Researcher: This site mixes exposed hydrophobic side chains with arginines, acids and loop backbone, so a binder has to cover the greasy parts without stranding the polar ones. The target is a bacterial DUF7508 domain-containing protein.

Target sequence: MPIRKPWISFDPSQLRRLPAALGVYELGDEEGNVIYIGCAGGRDAFGLRGRIAHHFDPAQESNPVIRERARLYRYEVNSSYMTRWSELLTLYREEHGRLPEGNEAAPGELPPLGRFHWTRQG

Starting binder: SSPFTYAELEKAYYELRREYNEDNDDDDDDDDDDDGFYGFSREMQRILYRLFERFLRYLMRQRRRRQ

Predicted complex (target, then binder):
């Protein structure tokens, strides 16, 4: 199931309302397109709050898609964040034929997603 | 002079968490509740909130520069 929550506009003054919890999140551009899917685990200071906030620091955000286009976010508190993260990426790739542009621009690790091109069905 | 970025916030948080958890010999699972300050004393929570506020001020400065 994709995240079906309304988008929230990024505002540093509202960051204290974000839970410092484990979970998954999506970043969106101003048109509401998903551009990045990420997660917050036990090594992330302040959990979802810190992970989401750090993406909106233009001086420190190295991902050019996120730095230039991120305007919105939404999240889901979920202690099974690794499984949920992999599921969201897989669902997106199955629907769109690729990962979100921000994830494809990230050289970091992704969860195991299986061999998408070997299971392609269209 | 040095900006208090998320990397600095995370480093300070991790060092603080490590020092106090070593005295307890506890498992450091990441099964936090909503606040994420589980197991810290009231004084340590105040330090963590001050660190987060410093990071917030930095973010607000960065956003103001973009407008």
């Amino acid at each position: 199931m994709p995240i079906r929550k309304p988008w929230i506009s990024f505002d540093p003054s509202q960051l204290r309302r974000l839970p410092a919890a484990l979970g998954v999140y999506e970043l969106g551009d101003e048109e509401g397109n998903v551009i990045y899917i990420g997660c917050a685990g036990g090594r992330d200071a302040f959990g979802l709050r810190g992970r989401i906030a750090h993406h909106f620091d233009p001086a420190q955000e190295s991902n050019p898609v996120i730095r230039e286009r991120a305007r919105l976010y939404r999240y889901e508190v979920n202690s099974s964040y690794m499984t949920r993260w992999s599921e969201l990426l897989t669902l997106y790739r199955e629907e769109h034929g690729r990962l979100p542009e921000g994830n494809e621009a990230a050289p970091g690790e992704l969860p195991p997603l299986g061999r998408f091109h070997w299971t392609r069905q269209g | 002079s040095s900006p208090f970025t998320y990397a600095e916030l995370e480093k300070a948080y991790y060092e603080l968490r490590r020092e106090y958890n070593e005295d307890n010999d506890d498992d450091d699972d990441d099964d936090d509740d909503d606040d994420g300050f589980y197991g810290f004393s009231r004084e340590m929570q105040r330090i963590l909130y001050r660190l987060f506020e410093r990071f917030l001020r930095y973010l607000m400065r960065q956003r103001r520069r973009r407008q």

Modeller: Every structure and binding outcome here is computed, not measured. The binder has two helices joined by an acidic loop. Each mutant is compared with the template, the best design so far, and all changes are in the binder.

Researcher: With Leu9 to Val, Phe55 to Asn and Arg66 to His, is the mutant a poorer binder than the template?

Modeller: Yes, it is predicted to be poorer, with no reliable pose. In the template, these residues rest against the target's Phe46, Ala53 and Pro58, respectively. Smaller side chains may cover them less well, but the effects can't be separated.

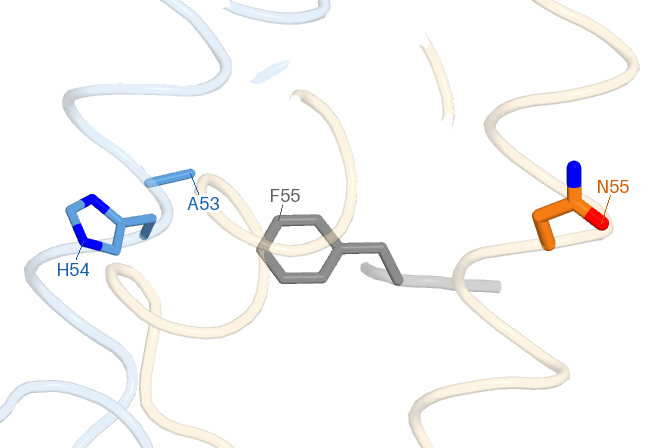
Phe55 to Asn, overlaid on the template's pose near target Ala53 and His54, with the old side chain gray, the new one orange and target residues blue. In every panel, a dashed line is a polar contact in that particular model; a bond that most other predictions lack is treated as absent in the text.

Researcher: What are Leu9 to Asp, Tyr14 to Asn, Asp30 to Tyr and Phe37 to Tyr likely to do to binding?

Modeller: Likely diminish it, and the docking becomes uncertain. Leu9 and Phe37 both lie against the target's Phe46, where a charge or hydroxyl could be costly to bury. Tyr14 only grazes the target, and Asp30 has no stable contact.

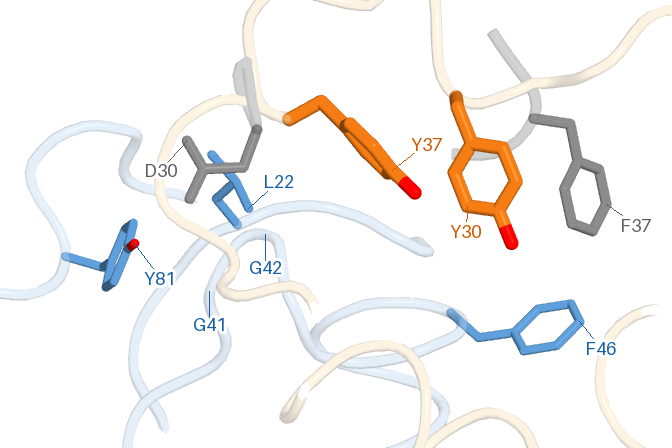
Phe37 to Tyr and Asp30 to Tyr, overlaid on the template's pose, with target Leu22, Phe46 and Tyr81.

Researcher: Can I order Asp33 to Pro with Gln62 to Leu without worrying about losing binding?

Modeller: Yes, binding is predicted to improve. Gln62 only brushed the target's Pro58, whereas leucine packs against that nonpolar ring. Pro33, replacing an unengaged aspartate, skims target Ala21 and Leu22 and may stiffen the loop. Either could help. Nearby, binder Phe52 takes over target Ala53 from Phe55. This becomes the template.

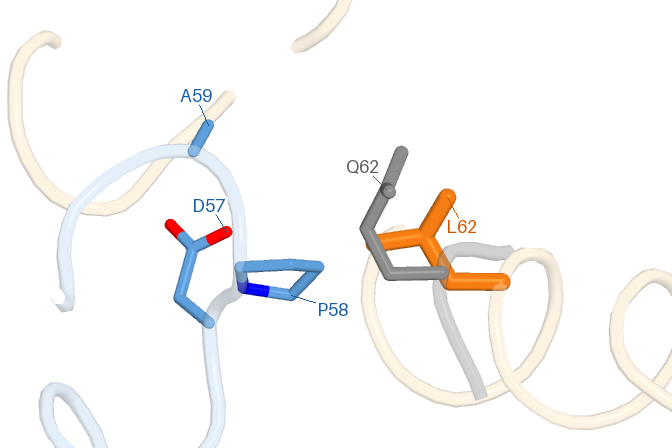
Gln62 to Leu beside target Asp57, Pro58 and Ala59.

Researcher: Is binding lower or higher after Tyr6 to Trp, Tyr14 to Asn and Leu56 to Val?

Modeller: Much lower, by prediction, with no dependable pose. Tyr6 fits against the target's Gly50, His54, Asp57 and Gln60 and hydrogen-bonds to its Ala45 backbone, so tryptophan may be too bulky. Tyr14 bonds to the target's Arg43 backbone, and Leu56 covers its Leu15 and Arg16, which valine may not reach.

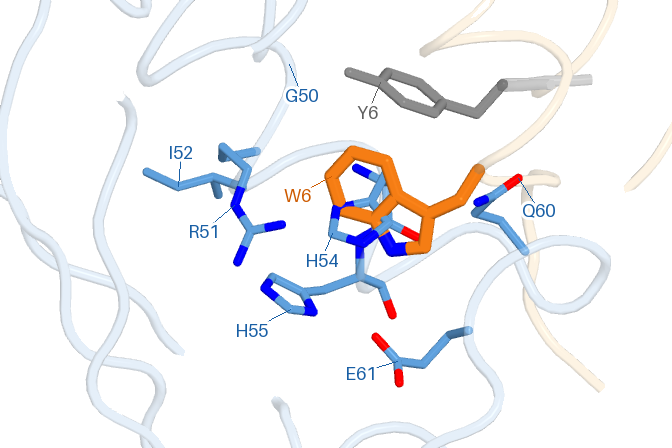
Tyr6 to Trp, overlaid on the template's pose, among target Gly50, His54 and Gln60.

Researcher: Rate Tyr13 to His, Asp34 to Ala and Met60 to Leu: helps, hurts or neutral?

Modeller: Hurts badly in the prediction, and no clear pose emerges. Tyr13 lies across the target's Ala45 and Phe46, which a smaller, more polar ring may cover poorly. Met60 sits on target Pro12 and Ser13, while Asp34 makes only glancing contact.

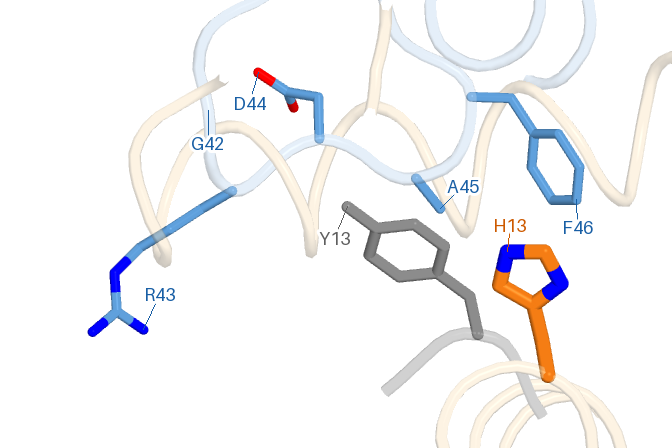
Tyr13 to His, overlaid on the template's pose, along the target loop from Gly42 to Phe46.

Researcher: Do Leu9 to Val and Glu10 to Asp make a poorer binder?

Modeller: Yes, far poorer as modelled, without a settled pose. Glu10 hardly meets the target's Ala45, but Leu9 packs against its Phe46. Both replacements are shorter and less favorable in helices, so the cause could be lost reach or a weaker first helix.

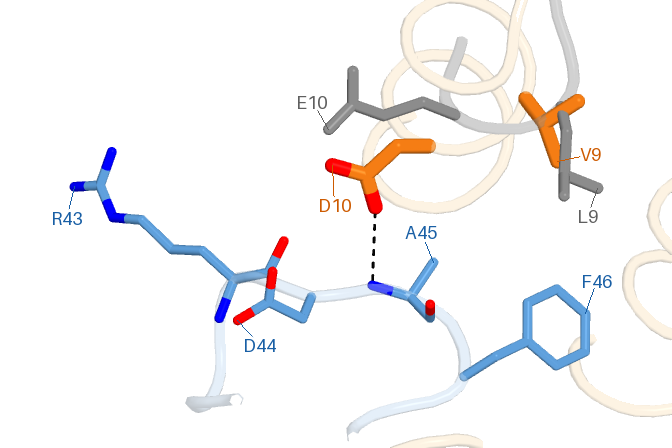
Glu10 to Asp and Leu9 to Val near target Ala45 and Phe46.

Researcher: What is the likely effect of Tyr6 to Leu, Leu9 to Ala, Glu53 to Asp and Leu56 to Val?

Modeller: Binding likely falls sharply, and the pose is unreliable. All these side chains shrink. That puts at risk the packing around target His54, Phe46 and Leu15, along with Glu53's salt bridge to target Arg16. Aspartate keeps the charge but has less reach.

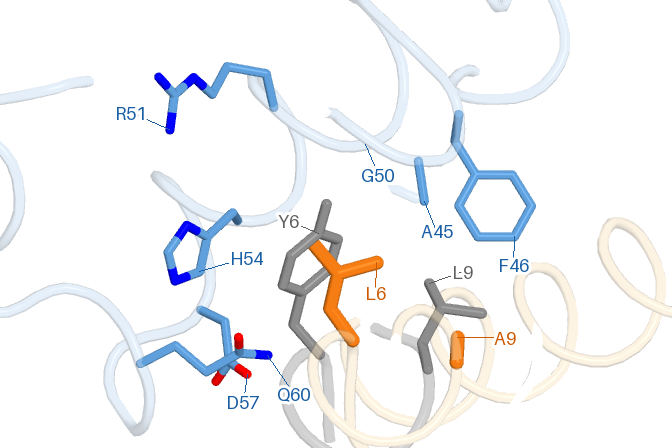
Tyr6 to Leu and Leu9 to Ala, with target Phe46, Gly50 and His54.

Researcher: Can I safely order Arg17 to Tyr, Phe37 to Met and Glu53 to Gln?

Modeller: No, binding likely drops steeply, with no trustworthy pose. Phe37 lays a flat ring against the target's Ala20 and Phe46, which flexible methionine may not match. Glutamine cannot form Glu53's salt bridge to target Arg16. Arg17 has only slight contact with target Gly42 and Arg43.

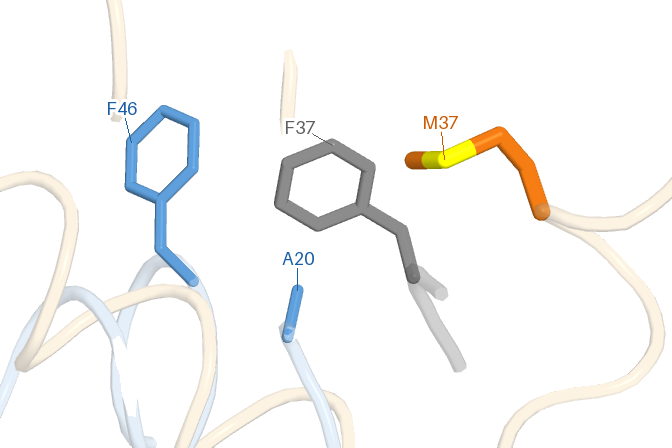
Phe37 to Met, overlaid on the template's pose, beside target Ala20 and Phe46.

Researcher: Is binding lower or higher after Tyr49 to Asn?

Modeller: Predicted to be much higher, and this change stands alone. The binder's tyrosine leaned on the target's Arg49, whereas asparagine hydrogen-bonds to it. Elsewhere, binder Gly36 gains a backbone bond with target Ala20, Phe52 reaches target Arg16, and Tyr14 reaches target Ala45. Removing the bulky ring may let the binder seat better. This is now the template.

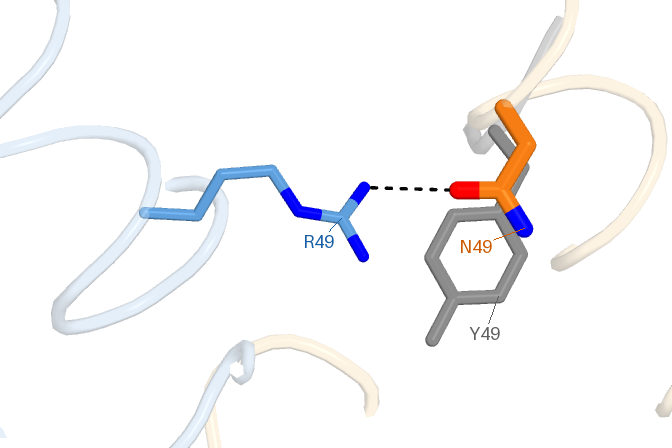
Binder Tyr49 to Asn beside target Arg49.

Researcher: How do you rate Leu9 to Gln, Glu10 to Arg, Pro33 to Ser and Phe55 to Tyr?

Modeller: They are expected to hurt greatly, leaving no convincing pose. Glutamine puts a polar amide where Leu9 meets target Phe46, a plausible cost. Phe55 rests on target Asp57 in this template, and tyrosine needs extra room. Glu10 and Pro33 have little or no contact to lose.

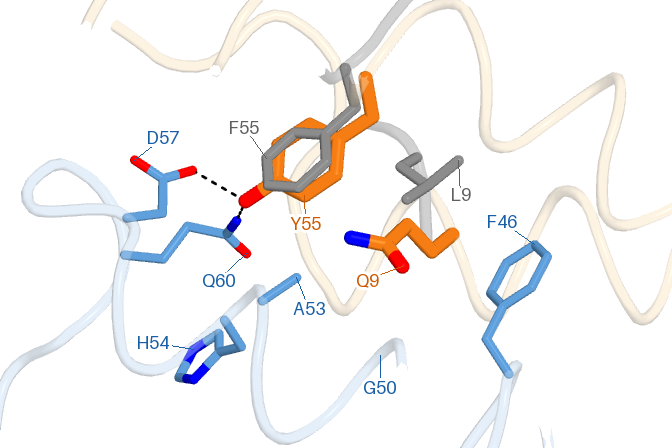
Phe55 to Tyr and Leu9 to Gln, with target Phe46, Ala53 and Asp57.

Researcher: Is the mutant with Ala7 to Pro, Glu10 to Ala and Asp35 to Phe a poorer binder?

Modeller: No, it is predicted to be better. Pro7 packs against the target's Gln60, which alanine only grazed, and proline is often tolerated at a helix start. Ala10 and Phe35 make only light contact. Binder Arg17 and Pro33 gain hydrogen bonds to the target's Gly42 backbone, although Tyr6 leaves target Asp57. The credit can't be divided, and all the changes enter the template.

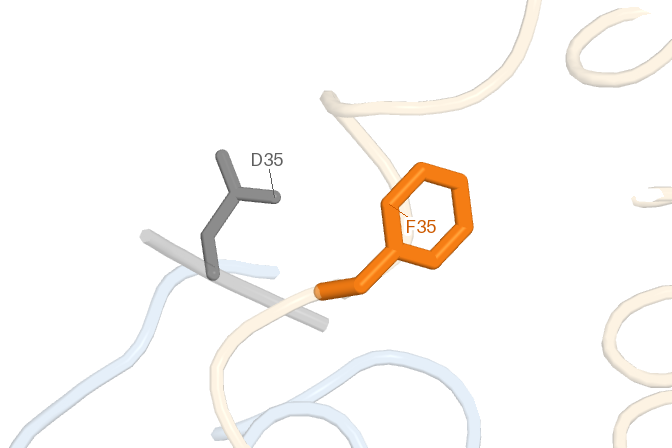
Asp35 to Phe, with the earlier binder overlaid on the new pose and no target residue close enough to draw.

Researcher: What are Ala10 to Lys, Arg17 to Glu, Phe35 to Tyr and Phe52 to Tyr likely to do?

Modeller: Likely diminish binding greatly, and no firm pose is found. Phe52 nestles among the target's Leu15, Phe46 and Arg49, where a hydroxyl may not fit. Glu17 would relieve the like-charge pairing with target Arg43, but it cannot donate arginine's side-chain hydrogen bonds near target Gly42. Ala10 and Phe35 are peripheral.

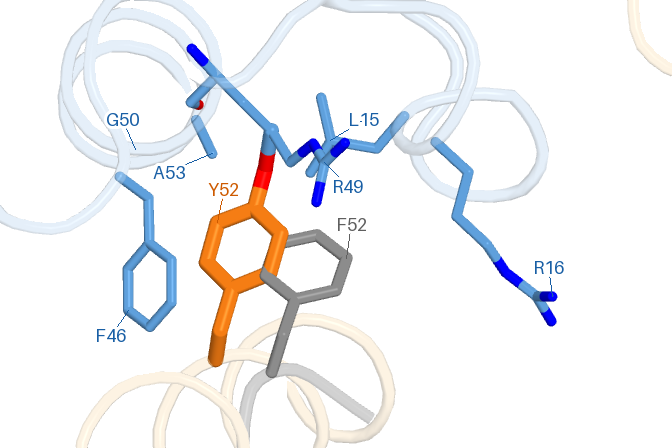
Phe52 to Tyr among target Leu15, Phe46 and Arg49.

Researcher: Can I order Tyr6 to Thr, Asp31 to Trp, Phe37 to Leu and Arg66 to Tyr without losing binding?

Modeller: No, a large loss is predicted, with the pose unresolved. The binder gives up the rings against target His54 and Phe46, plus the charge behind Asp31's salt bridge to target Arg43. Any of these could matter. Arg66 only skims target Pro58.

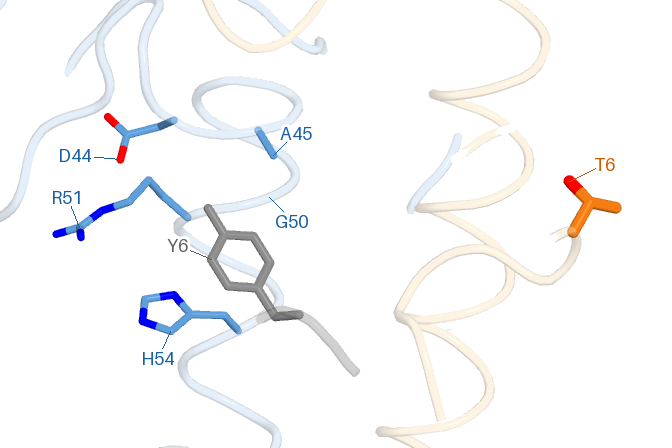
Tyr6 to Thr, overlaid on the template's pose, near target Ala45, Gly50 and His54.

Researcher: Is binding lower or higher after Ala12 to Ile?

Modeller: Far lower in the model. Neither side chain holds a contact with the target, and the small shifts elsewhere don't explain the loss. Branched isoleucine might disturb the binder's own helix packing.

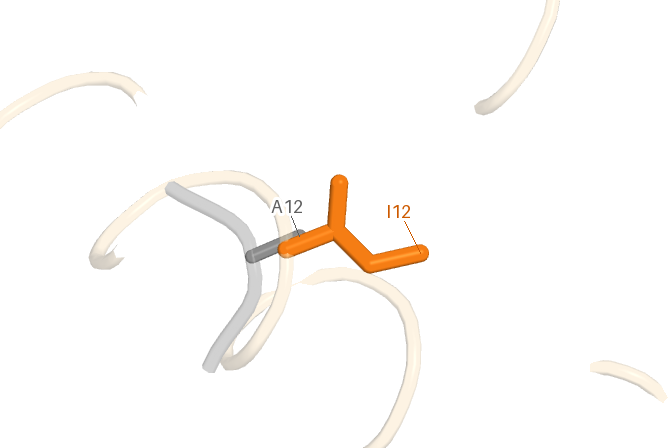
Ala12 to Ile, with no target residue close enough to draw.

Researcher: Rate Ala10 to Ser, Tyr14 to Asn, Glu15 to Arg and Met60 to Ile.

Modeller: Together they help, by prediction, and become the template. Asn14 hydrogen-bonds to the target's Arg43 backbone, where the template's tyrosine had no steady contact. Ile60 keeps target Pro12 but loses Ser13. Ser10 still only grazes target Ala45, and Arg15 stays unengaged. Asn14 also appeared in losing mutants, so its value may depend on the accompanying changes.

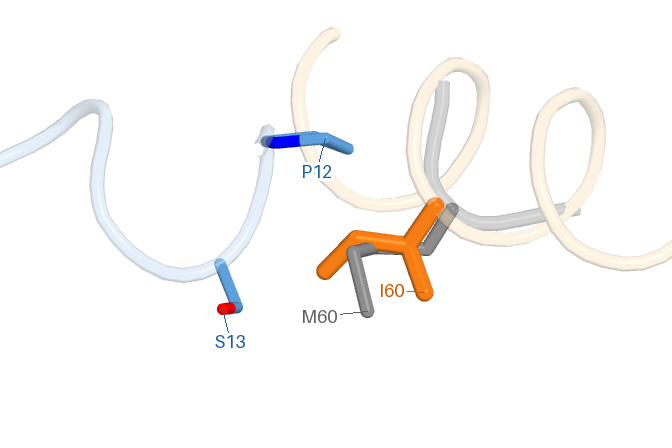
Met60 to Ile beside target Pro12 and Ser13.

Researcher: Do Asp34 to Asn, Gly39 to Lys and Tyr58 to Arg give a poorer binder?

Modeller: Yes, poorer as predicted. Asp34 hydrogen-bonds to the target's Tyr81, while asparagine loses that bond and rests on target Leu22. Arg58 forms a salt bridge to target Asp57, replacing tyrosine's hydrogen bond and packing, but that evidently doesn't rescue the combination. Position 39 stays out of contact, though losing glycine could constrain the loop.

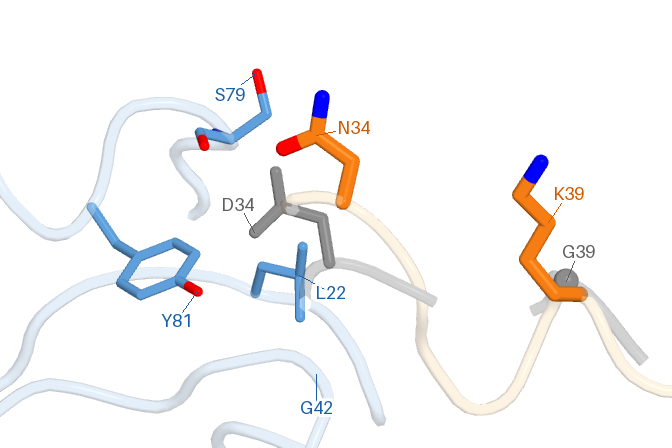
Asp34 to Asn and Gly39 to Lys, with target Leu22 and Tyr81.

Researcher: Which design is best overall?

Modeller: The current template, predicted to bind far better than the start, with a confidently modelled interface. It carries Pro7, Ser10, Asn14, Arg15, Pro33, Phe35, Asn49, Ile60 and Leu62.

Final binder: SSPFTYPELSKAYNRLRREYNEDNDDDDDDDDPDFGFYGFSREMQRILNRLFERFLRYLIRLRRRRQ

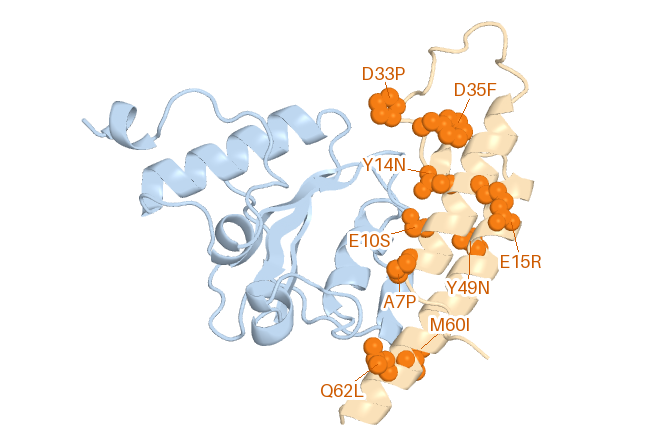
The final complex, with the target pale blue, the binder pale orange and side chains that differ from the start as orange spheres.

Researcher: What does this target want from a binder?

Modeller: The predictions favor hydrophobic cover for the target's Phe46 and Leu15, supplied by binder Leu9, Phe37, Phe52 and Leu56. They also favor tyrosines at binder positions 6 and 13, against target His54 and Ala45.

Around that core, the favored design pairs binder Glu53 and Asp31 with target Arg16 and Arg43. Binder Asp34 hydrogen-bonds to target Tyr81, Tyr58 to target Asp57, and Asn14 to the target's loop backbone. The clearest single gain is small, polar asparagine at binder position 49, although its bond to target Arg49 doesn't persist in the final model.

The predictions argue against shrinking the core side chains, making them polar or removing those acids, though that evidence comes from combined changes. They also disfavor isoleucine at binder position 12, even though it lies outside the interface.